# Reshaping a minibinder against the RNA-binding protein KhpA

The target is KhpA, an RNA-binding protein from Bacillota, and the sequence used may be one domain of it.

Target sequence: MNEPVPSGARALLVLLLSNLVDHPDAVRVLEQERSGAVIFRVSVHPEDVGKVVGRGGRIVKAIRNLVRAAASQEGRRAMVEVGSP

Starting design, a 94-residue minibinder: EEEEEEDEDDDFDEEAVRELLNAEDDEVEKKRRRFFNRALPNGDPSSPRPERLVERYARLVLRVFRFFREQGRGEIAVRQLKDFLRILREQIRQ

The two are predicted to dock like this:
Amino acid sequence: MNEPVPSGARALLVLLLSNLVDHPDAVRVLEQERSGAVIFRVSVHPEDVGKVVGRGGRIVKAIRNLVRAAASQEGRRAMVEVGSP
Amino acid sequence: EEEEEEDEDDDFDEEAVRELLNAEDDEVEKKRRRFFNRALPNGDPSSPRPERLVERYARLVLRVFRFFREQGRGEIAVRQLKDFLRILREQIRQ
């Protein structure tokens, strides 16, 4: 039994976002924990929202798949929400 | 050339991905820099140009692969990265 690395999934999410956007300094990731799950609330520069979502939501779907894989090593479900603010 | 054929369903360019995934970080950076420096002789480095998007996405894919490989989950990264690369290439072409 070993403590999962909590920043593993978050670190991957930050890596993904920082390389997809043109304003990496505006990237915010808020992590909210629940019983066995984690929600990542993502905020990016308004000009970068389309780059994170992609046509038809395809990029954000890929982000969710990758982050979910990273979180599964921690024994948790991960959800990624791209928010407005 | 590789003797073992992969059983992947896609006609995805898996050999090129394997080369990128097996390269050292410094070698990937060198190939990337040489390619884009020739393509962007006077470009604004802060501007999101197509060649910079290709470079950024290639670097991203390799870092994601390393993330999972270091956790002993390289097979997950190959599967997920095939889809990710396809989507990124479509995004560049728009």
């Amino acid at each position: 039994m070993n403590e999962p690395v909590p920043s593993g999934a978050r670190a991957l999410l930050v890596l993904l976002l920082s390389n997809l956007v043109d304003h990496p300094d505006a990237v915010r990731v808020l992590e909210q924990e629940r019983s066995g799950a984690v929600i990542f609330r993502v905020s990016v520069h308004p000009e970068d929202v389309g780059k994170v979502v992609g046509r038809g939501g395809r990029i954000v779907k890929a982000i969710r798949n990758l982050v979910r894989a990273a979180a599964s090593q921690e024994g948790r479900r991960a959800m990624v929400e791209v928010g407005s603010p | 050339e590789e003797e073992e054929e992969e059983d992947e369903d896609d006609d995805f360019d898996e050999e090129a991905v394997r080369e990128l995934l097996n390269a050292e970080d410094d070698e990937v950076e060198k190939k990337r820099r040489r390619f884009f420096n020739r393509a962007l002789p006077n470009g604004d480095p802060s501007s999101p140009r197509p060649e910079r998007l290709v470079e950024r996405y290639a670097r991203l894919v390799l870092r994601v692969f390393r993330f999972f490989r270091e956790q002993g989950r390289g097979e997950i990264a190959v599967r997920q990265l095939k889809d990710f690369l396809r989507i990124l290439r479509e995004q560049i072409r728009q």

The binder sits on the target mainly through helices 3 and 4. On helix 3, its Y57, L60, V64, F67 and F68 cover a largely hydrophobic surface that includes the target's L12, L15, L16, L20 and L66, while its R56 forms a salt bridge with the target's D22. On helix 4, its Q80, F84, I87 and Q91 lie along the stretch from the target's R58 to L66, and its E90 pairs with the target's R58.

All structures and binding effects here are computed rather than measured, so they may be mistaken. Each round alters the incumbent, the best design so far, and is compared with it.

## Round 1: L60Y and I87L

Computed for L60Y with I87L: much weaker binding to the target. The binder's L60 nestles among the target's L15, L16, N19 and L20, and its I87 rests on the target's R58 and I59. The variant has no reliable placement, so its contacts cannot be read. Tyrosine may be too bulky for the leucine cluster, but either substitution could be responsible. Neither is kept.

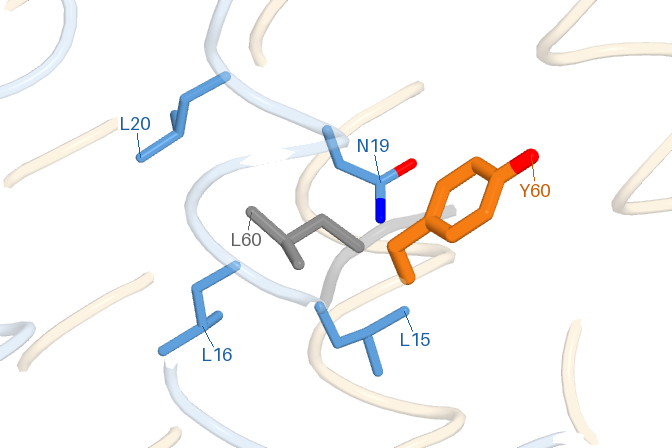
L60Y beside the target's L15, L16, N19 and L20, with the old side chain in gray, the new one in orange and target residues in blue. Here and below, any dashes link polar atoms that lie close in one sampled model; the text follows the consensus of the predictions, so the two can differ.

## Round 2: L60K

With L60K, predicted binding weakens sharply. Again the model cannot settle on a pose. Lysine would bring a charge among the target's leucines, where shedding water is costly. This single change suggests that the binder's position 60 needs a nonpolar side chain, and leucine stays.

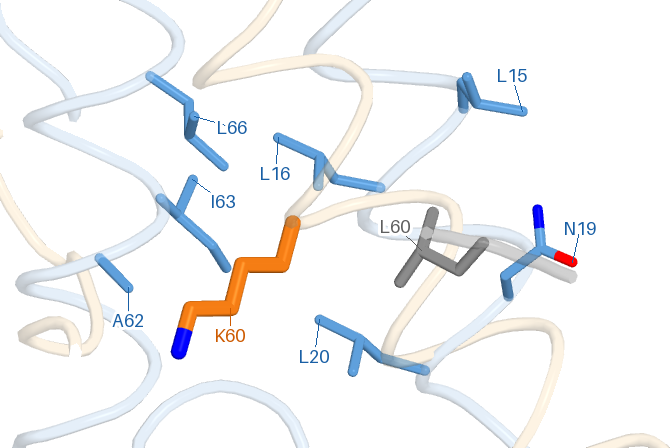
L60K, with the variant laid onto the earlier design's pose, near the target's L15, L16, N19 and L20.

## Round 3: Q91A

The binder bearing Q91A is expected to engage the target far less tightly than the incumbent does. The binder's Q91, on helix 4, lies against the target's I59, and with alanine no dependable complex emerges. A methyl group may be too short to support this end of the interface. The starting design remains the incumbent.

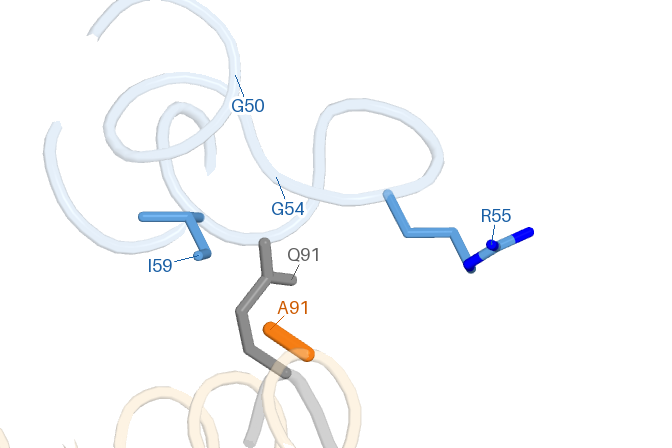
Q91A with the target's G54, R55 and I59.

## Round 4: R73Q

The R73Q variant of the binder gains predicted affinity. This loop residue touches the target's own Q73 both before and after. Elsewhere, the binder's R56 now leans on the target's L20 and hydrogen-bonds to its backbone, while the binder's L60 and F68 lose touch with the target's L15 and A69, respectively. Removing a long, charged side chain may let the binder seat itself differently. R73Q is carried forward.

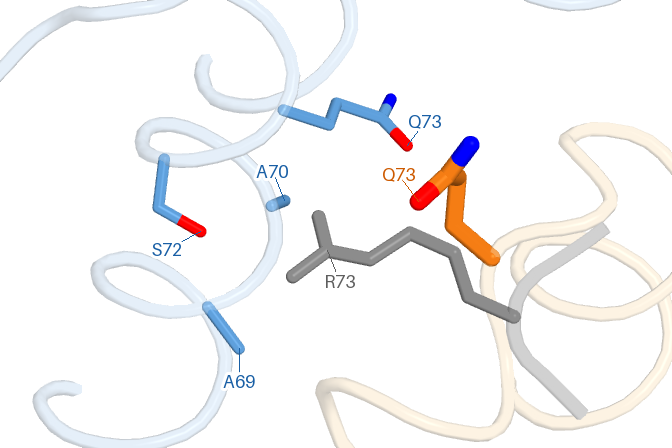
R73Q with the target's A69, A70, S72 and Q73.

## Round 5: V64I and F67Y

Computed for V64I with F67Y: far weaker binding. On the incumbent's helix 3, V64 only grazes the target's L12, L15 and L16, while F67 lies over the target's G8 and L12. The variant cannot be placed with confidence. An extra methyl group or a hydroxyl could each disturb a close nonpolar fit, and the pair does not reveal which matters. Both are dropped.

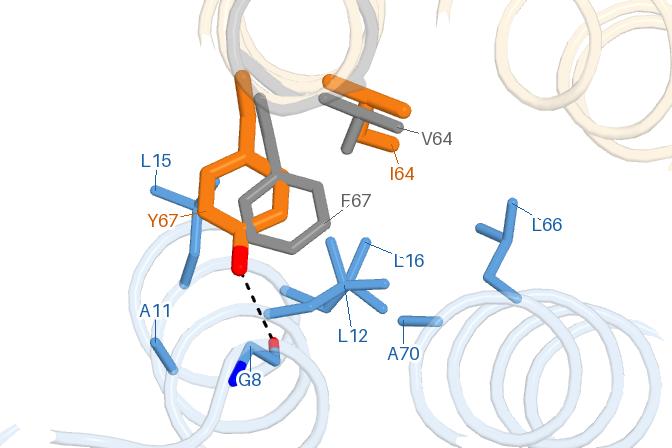
V64I and F67Y among the target's G8, L12, L15 and L16.

## Round 6: Q80A

With Q80A, modelled binding weakens greatly. The binder's Q80 spans the target's N65, L66 and A69, whereas alanine reaches only L66. The binder's L81 also slips off that leucine, although the L60 and F68 contacts lost in round 4 return. Thinner packing around the target's L66 may be the cost in this particular design. The incumbent stands.

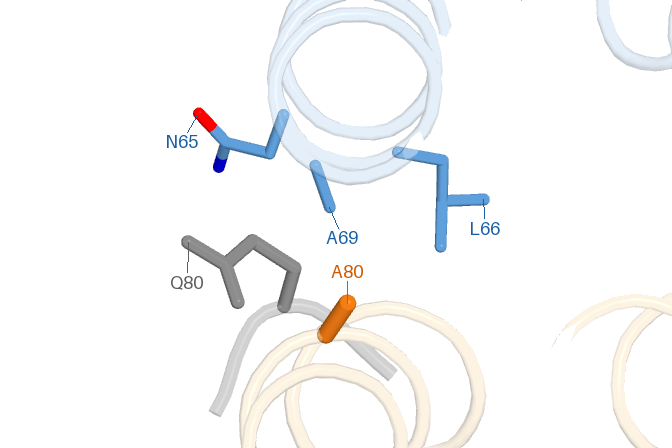
Q80A facing the target's N65, L66 and A69.

## Round 7: P50Q and I76G

The binder bearing P50Q and I76G is predicted to engage the target more tightly than the incumbent does. Its position 50, on helix 3, has no lasting target contact either way, and position 76, on helix 4, only brushes the target near A69. Farther off, the binder's Q94 gains a hydrogen bond to the target's R55, and its F84 leaves the target's A62. The effect seems indirect and cannot be assigned to one substitution. Both join the incumbent.

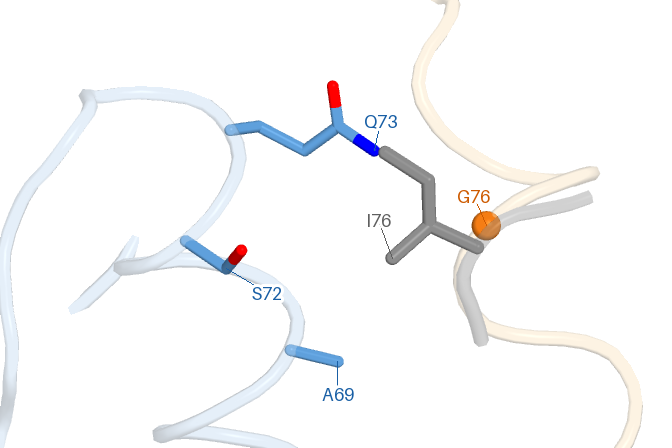
I76G near the target's A69, S72 and Q73.

## Round 8: L81Y and Q91E

The variant with L81Y and Q91E loses predicted affinity. Tyrosine at the binder's position 81 still meets the target's L66. Glutamate at 91 keeps the glutamine's contacts with the target's G54 and I59 and its hydrogen bond to the R55 backbone, and adds packing against R55. The binder's F67 and F84 also gain contacts, but its Q94 loses the bond to the target's R55. More contacts evidently need not mean a better design. Neither substitution is retained.

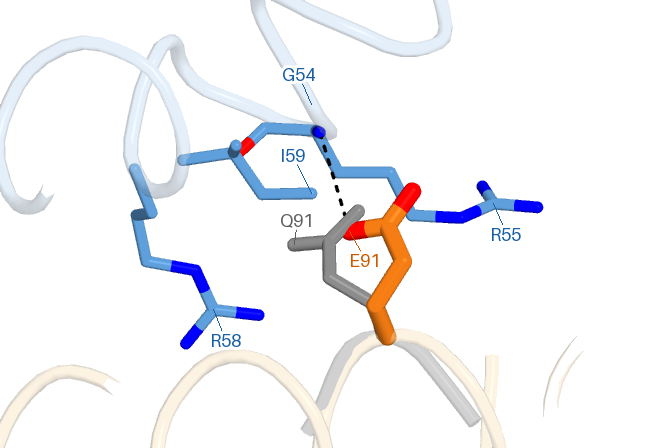
Q91E with the target's G54, R55, R58 and I59.

## Round 9: R56F

Computed for R56F: weaker binding to the target. The binder's R56 forms a salt bridge with the target's D22, packs against L20 and donates a hydrogen bond to that residue's backbone. Phenylalanine has neither charge nor donor, and merely skims the target's N19 and D22. The missing polar interactions probably explain the drop, and arginine stays.

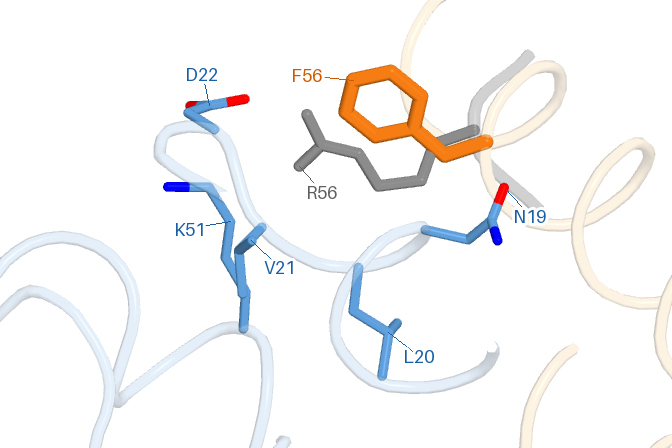
R56F beside the target's N19, L20 and D22.

## Round 10: E1S and Q80A

With E1S and Q80A, predicted binding improves. The binder's first residue makes no steady target contact in either form. Its A80 gives up the target's A69 but this time holds both N65 and L66. Its F68 gains the target's A70, while its Q73 parts from the target's Q73.

Q80A alone fared badly in round 6. The difference could come from E1S or from the P50Q and I76G adopted since, so a substitution's value appears to depend on its background. E1S and Q80A are both carried forward.

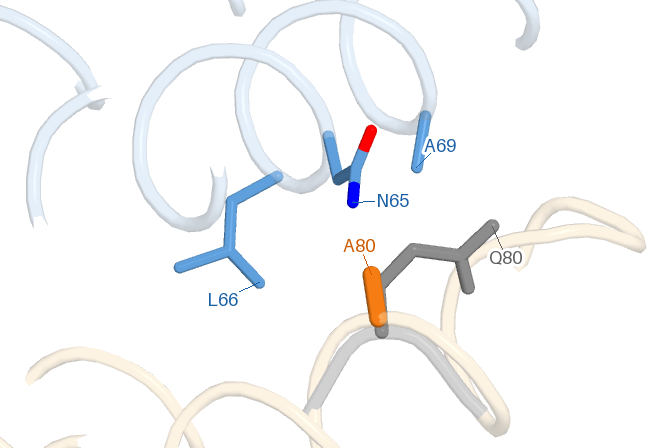
Q80A alongside the target's N65, L66 and A69.

## Round 11: V61I and Q71R

The binder bearing V61I and Q71R is modelled to engage the target less tightly than the incumbent does. Its position 61 stays clear of the target. At 71, arginine replaces faint contacts with the target's G8 and Q73 with a salt bridge to E74. Meanwhile, the binder's R63 loses its hydrogen bond to the target's N19, and its I87 leaves the target's A62. A new ion pair at the rim may not repay those losses, and both substitutions are discarded.

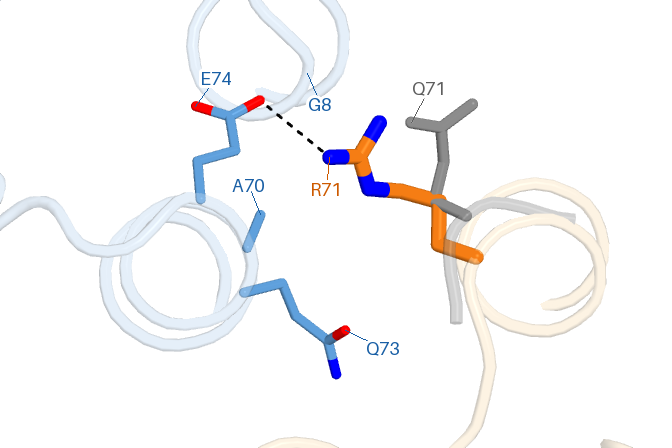
Q71R with the target's G8, Q73 and E74.

## Round 12: L81A

The L81A variant of the binder suffers a large predicted loss of affinity. Leucine on helix 4 presses against the target's L66, which alanine hardly reaches. The larger side chain likely helps bury that hydrophobic residue and may also brace the binder's own fold. L81 stays.

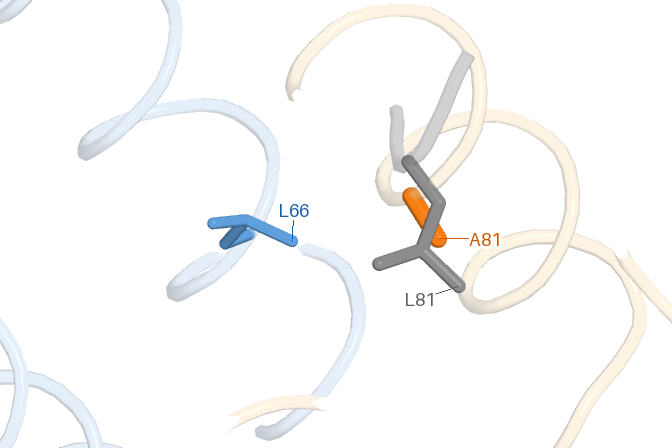
L81A opposite the target's L66.

## Round 13: E90V

Computed for E90V: essentially unaltered binding. The binder's E90 forms a salt bridge with the target's R58, and valine leaves only a glancing contact. The bridge seems to contribute little, perhaps because water competes for both charges. With no gain, the incumbent keeps E90.

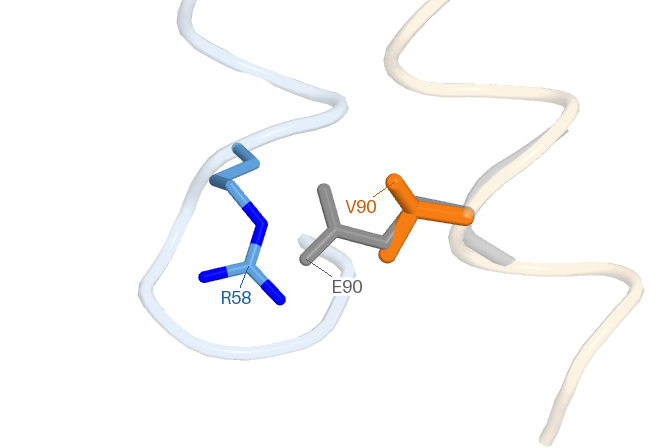
E90V next to the target's R58.

## Round 14: Q91N

With Q91N, predicted binding holds about steady. Asparagine, one carbon shorter than the binder's glutamine, scarcely touches the target's I59. Close packing there thus seems dispensable in this design, so the contacts do not fully explain alanine's result in round 3. The shared amide may matter, though the backgrounds differ. Q91 is retained.

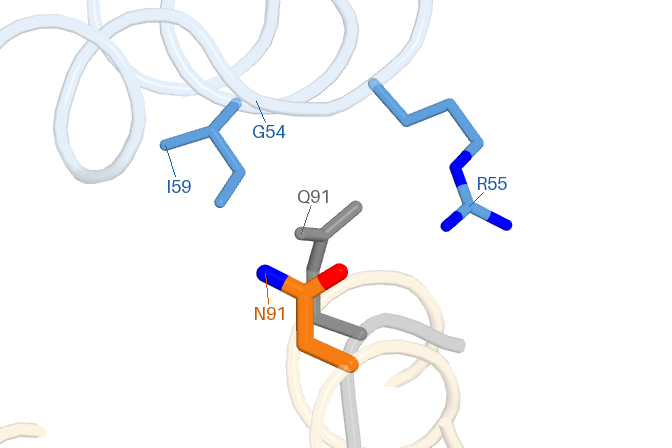
Q91N with the target's G54, R55 and I59.

## Round 15: G72L and Q91W

The binder bearing G72L and Q91W is expected to engage the target less tightly than the incumbent does. Its loop residue G72 makes a backbone hydrogen bond to the target's Q73, which leucine trades for packing on A70. The binder's F68 loses its own contact with that alanine. Tryptophan at 91 covers the target's G54 as well as I59. The loop may need glycine's flexibility, but tryptophan's bulk could equally be the trouble. Neither is adopted.

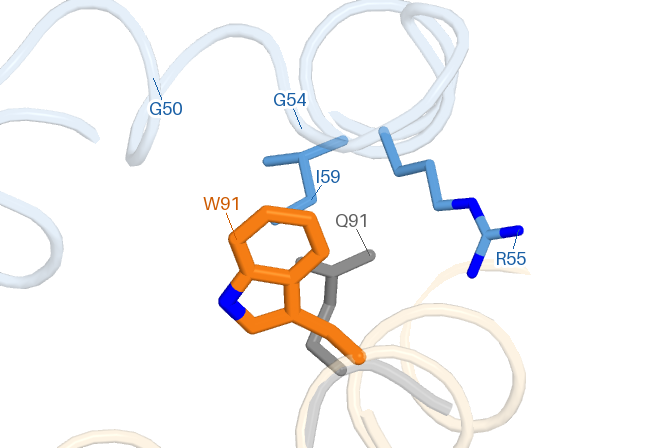
Q91W near the target's G54, R55 and I59.

## Round 16: E90R

The E90R variant of the binder loses predicted affinity. The new arginine lies against the target's R58, putting like charges where the salt bridge was, and the binder's R63 loses its hydrogen bond to the target's N19. Since neutral valine is tolerated, repulsion is a likelier cause than the missing bridge. E90 stays.

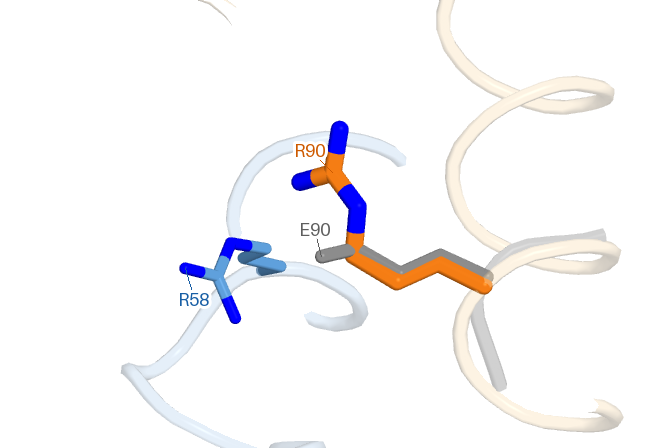
E90R against the target's R58.

## The resulting design and what KhpA wants

The best design is the incumbent from round 10, carrying E1S, P50Q, R73Q, I76G and Q80A. It has a confidently modelled interface and is predicted to bind far better than the start.

Final sequence: SEEEEEDEDDDFDEEAVRELLNAEDDEVEKKRRRFFNRALPNGDPSSPRQERLVERYARLVLRVFRFFREQGQGEGAVRALKDFLRILREQIRQ

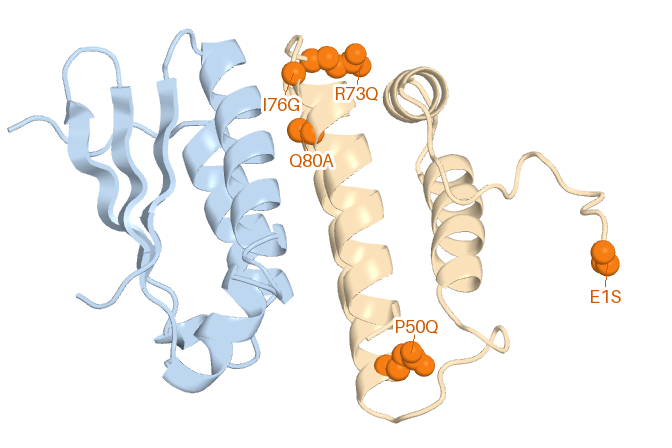
The whole final complex, with the target in pale blue, the binder in pale orange and side chains that differ from the start as orange spheres.

The predictions favor a hydrophobic center that is left intact: the binder's L60 against the target's L16 and L20, and its L81 against L66. Its Y57, F67, F68, F84 and I87 complete that surface, though none is tested alone. Around it, they favor arginine at binder position 56 to meet the target's D22 and L20 backbone, glutamine or asparagine at 91, and an acidic or neutral residue at 90. The best model also has hydrogen bonds from the binder's R63, G72 and Q94 to the target's N19, Q73 and R55, respectively.

The predicted gains come from the margins, with glutamine at binder position 73 and, in combination with other changes, small residues at 76 and 80. The predictions argue against a charge at binder position 60, an aromatic ring in place of R56, alanine at 81 or 91, and a positive charge facing the target's R58.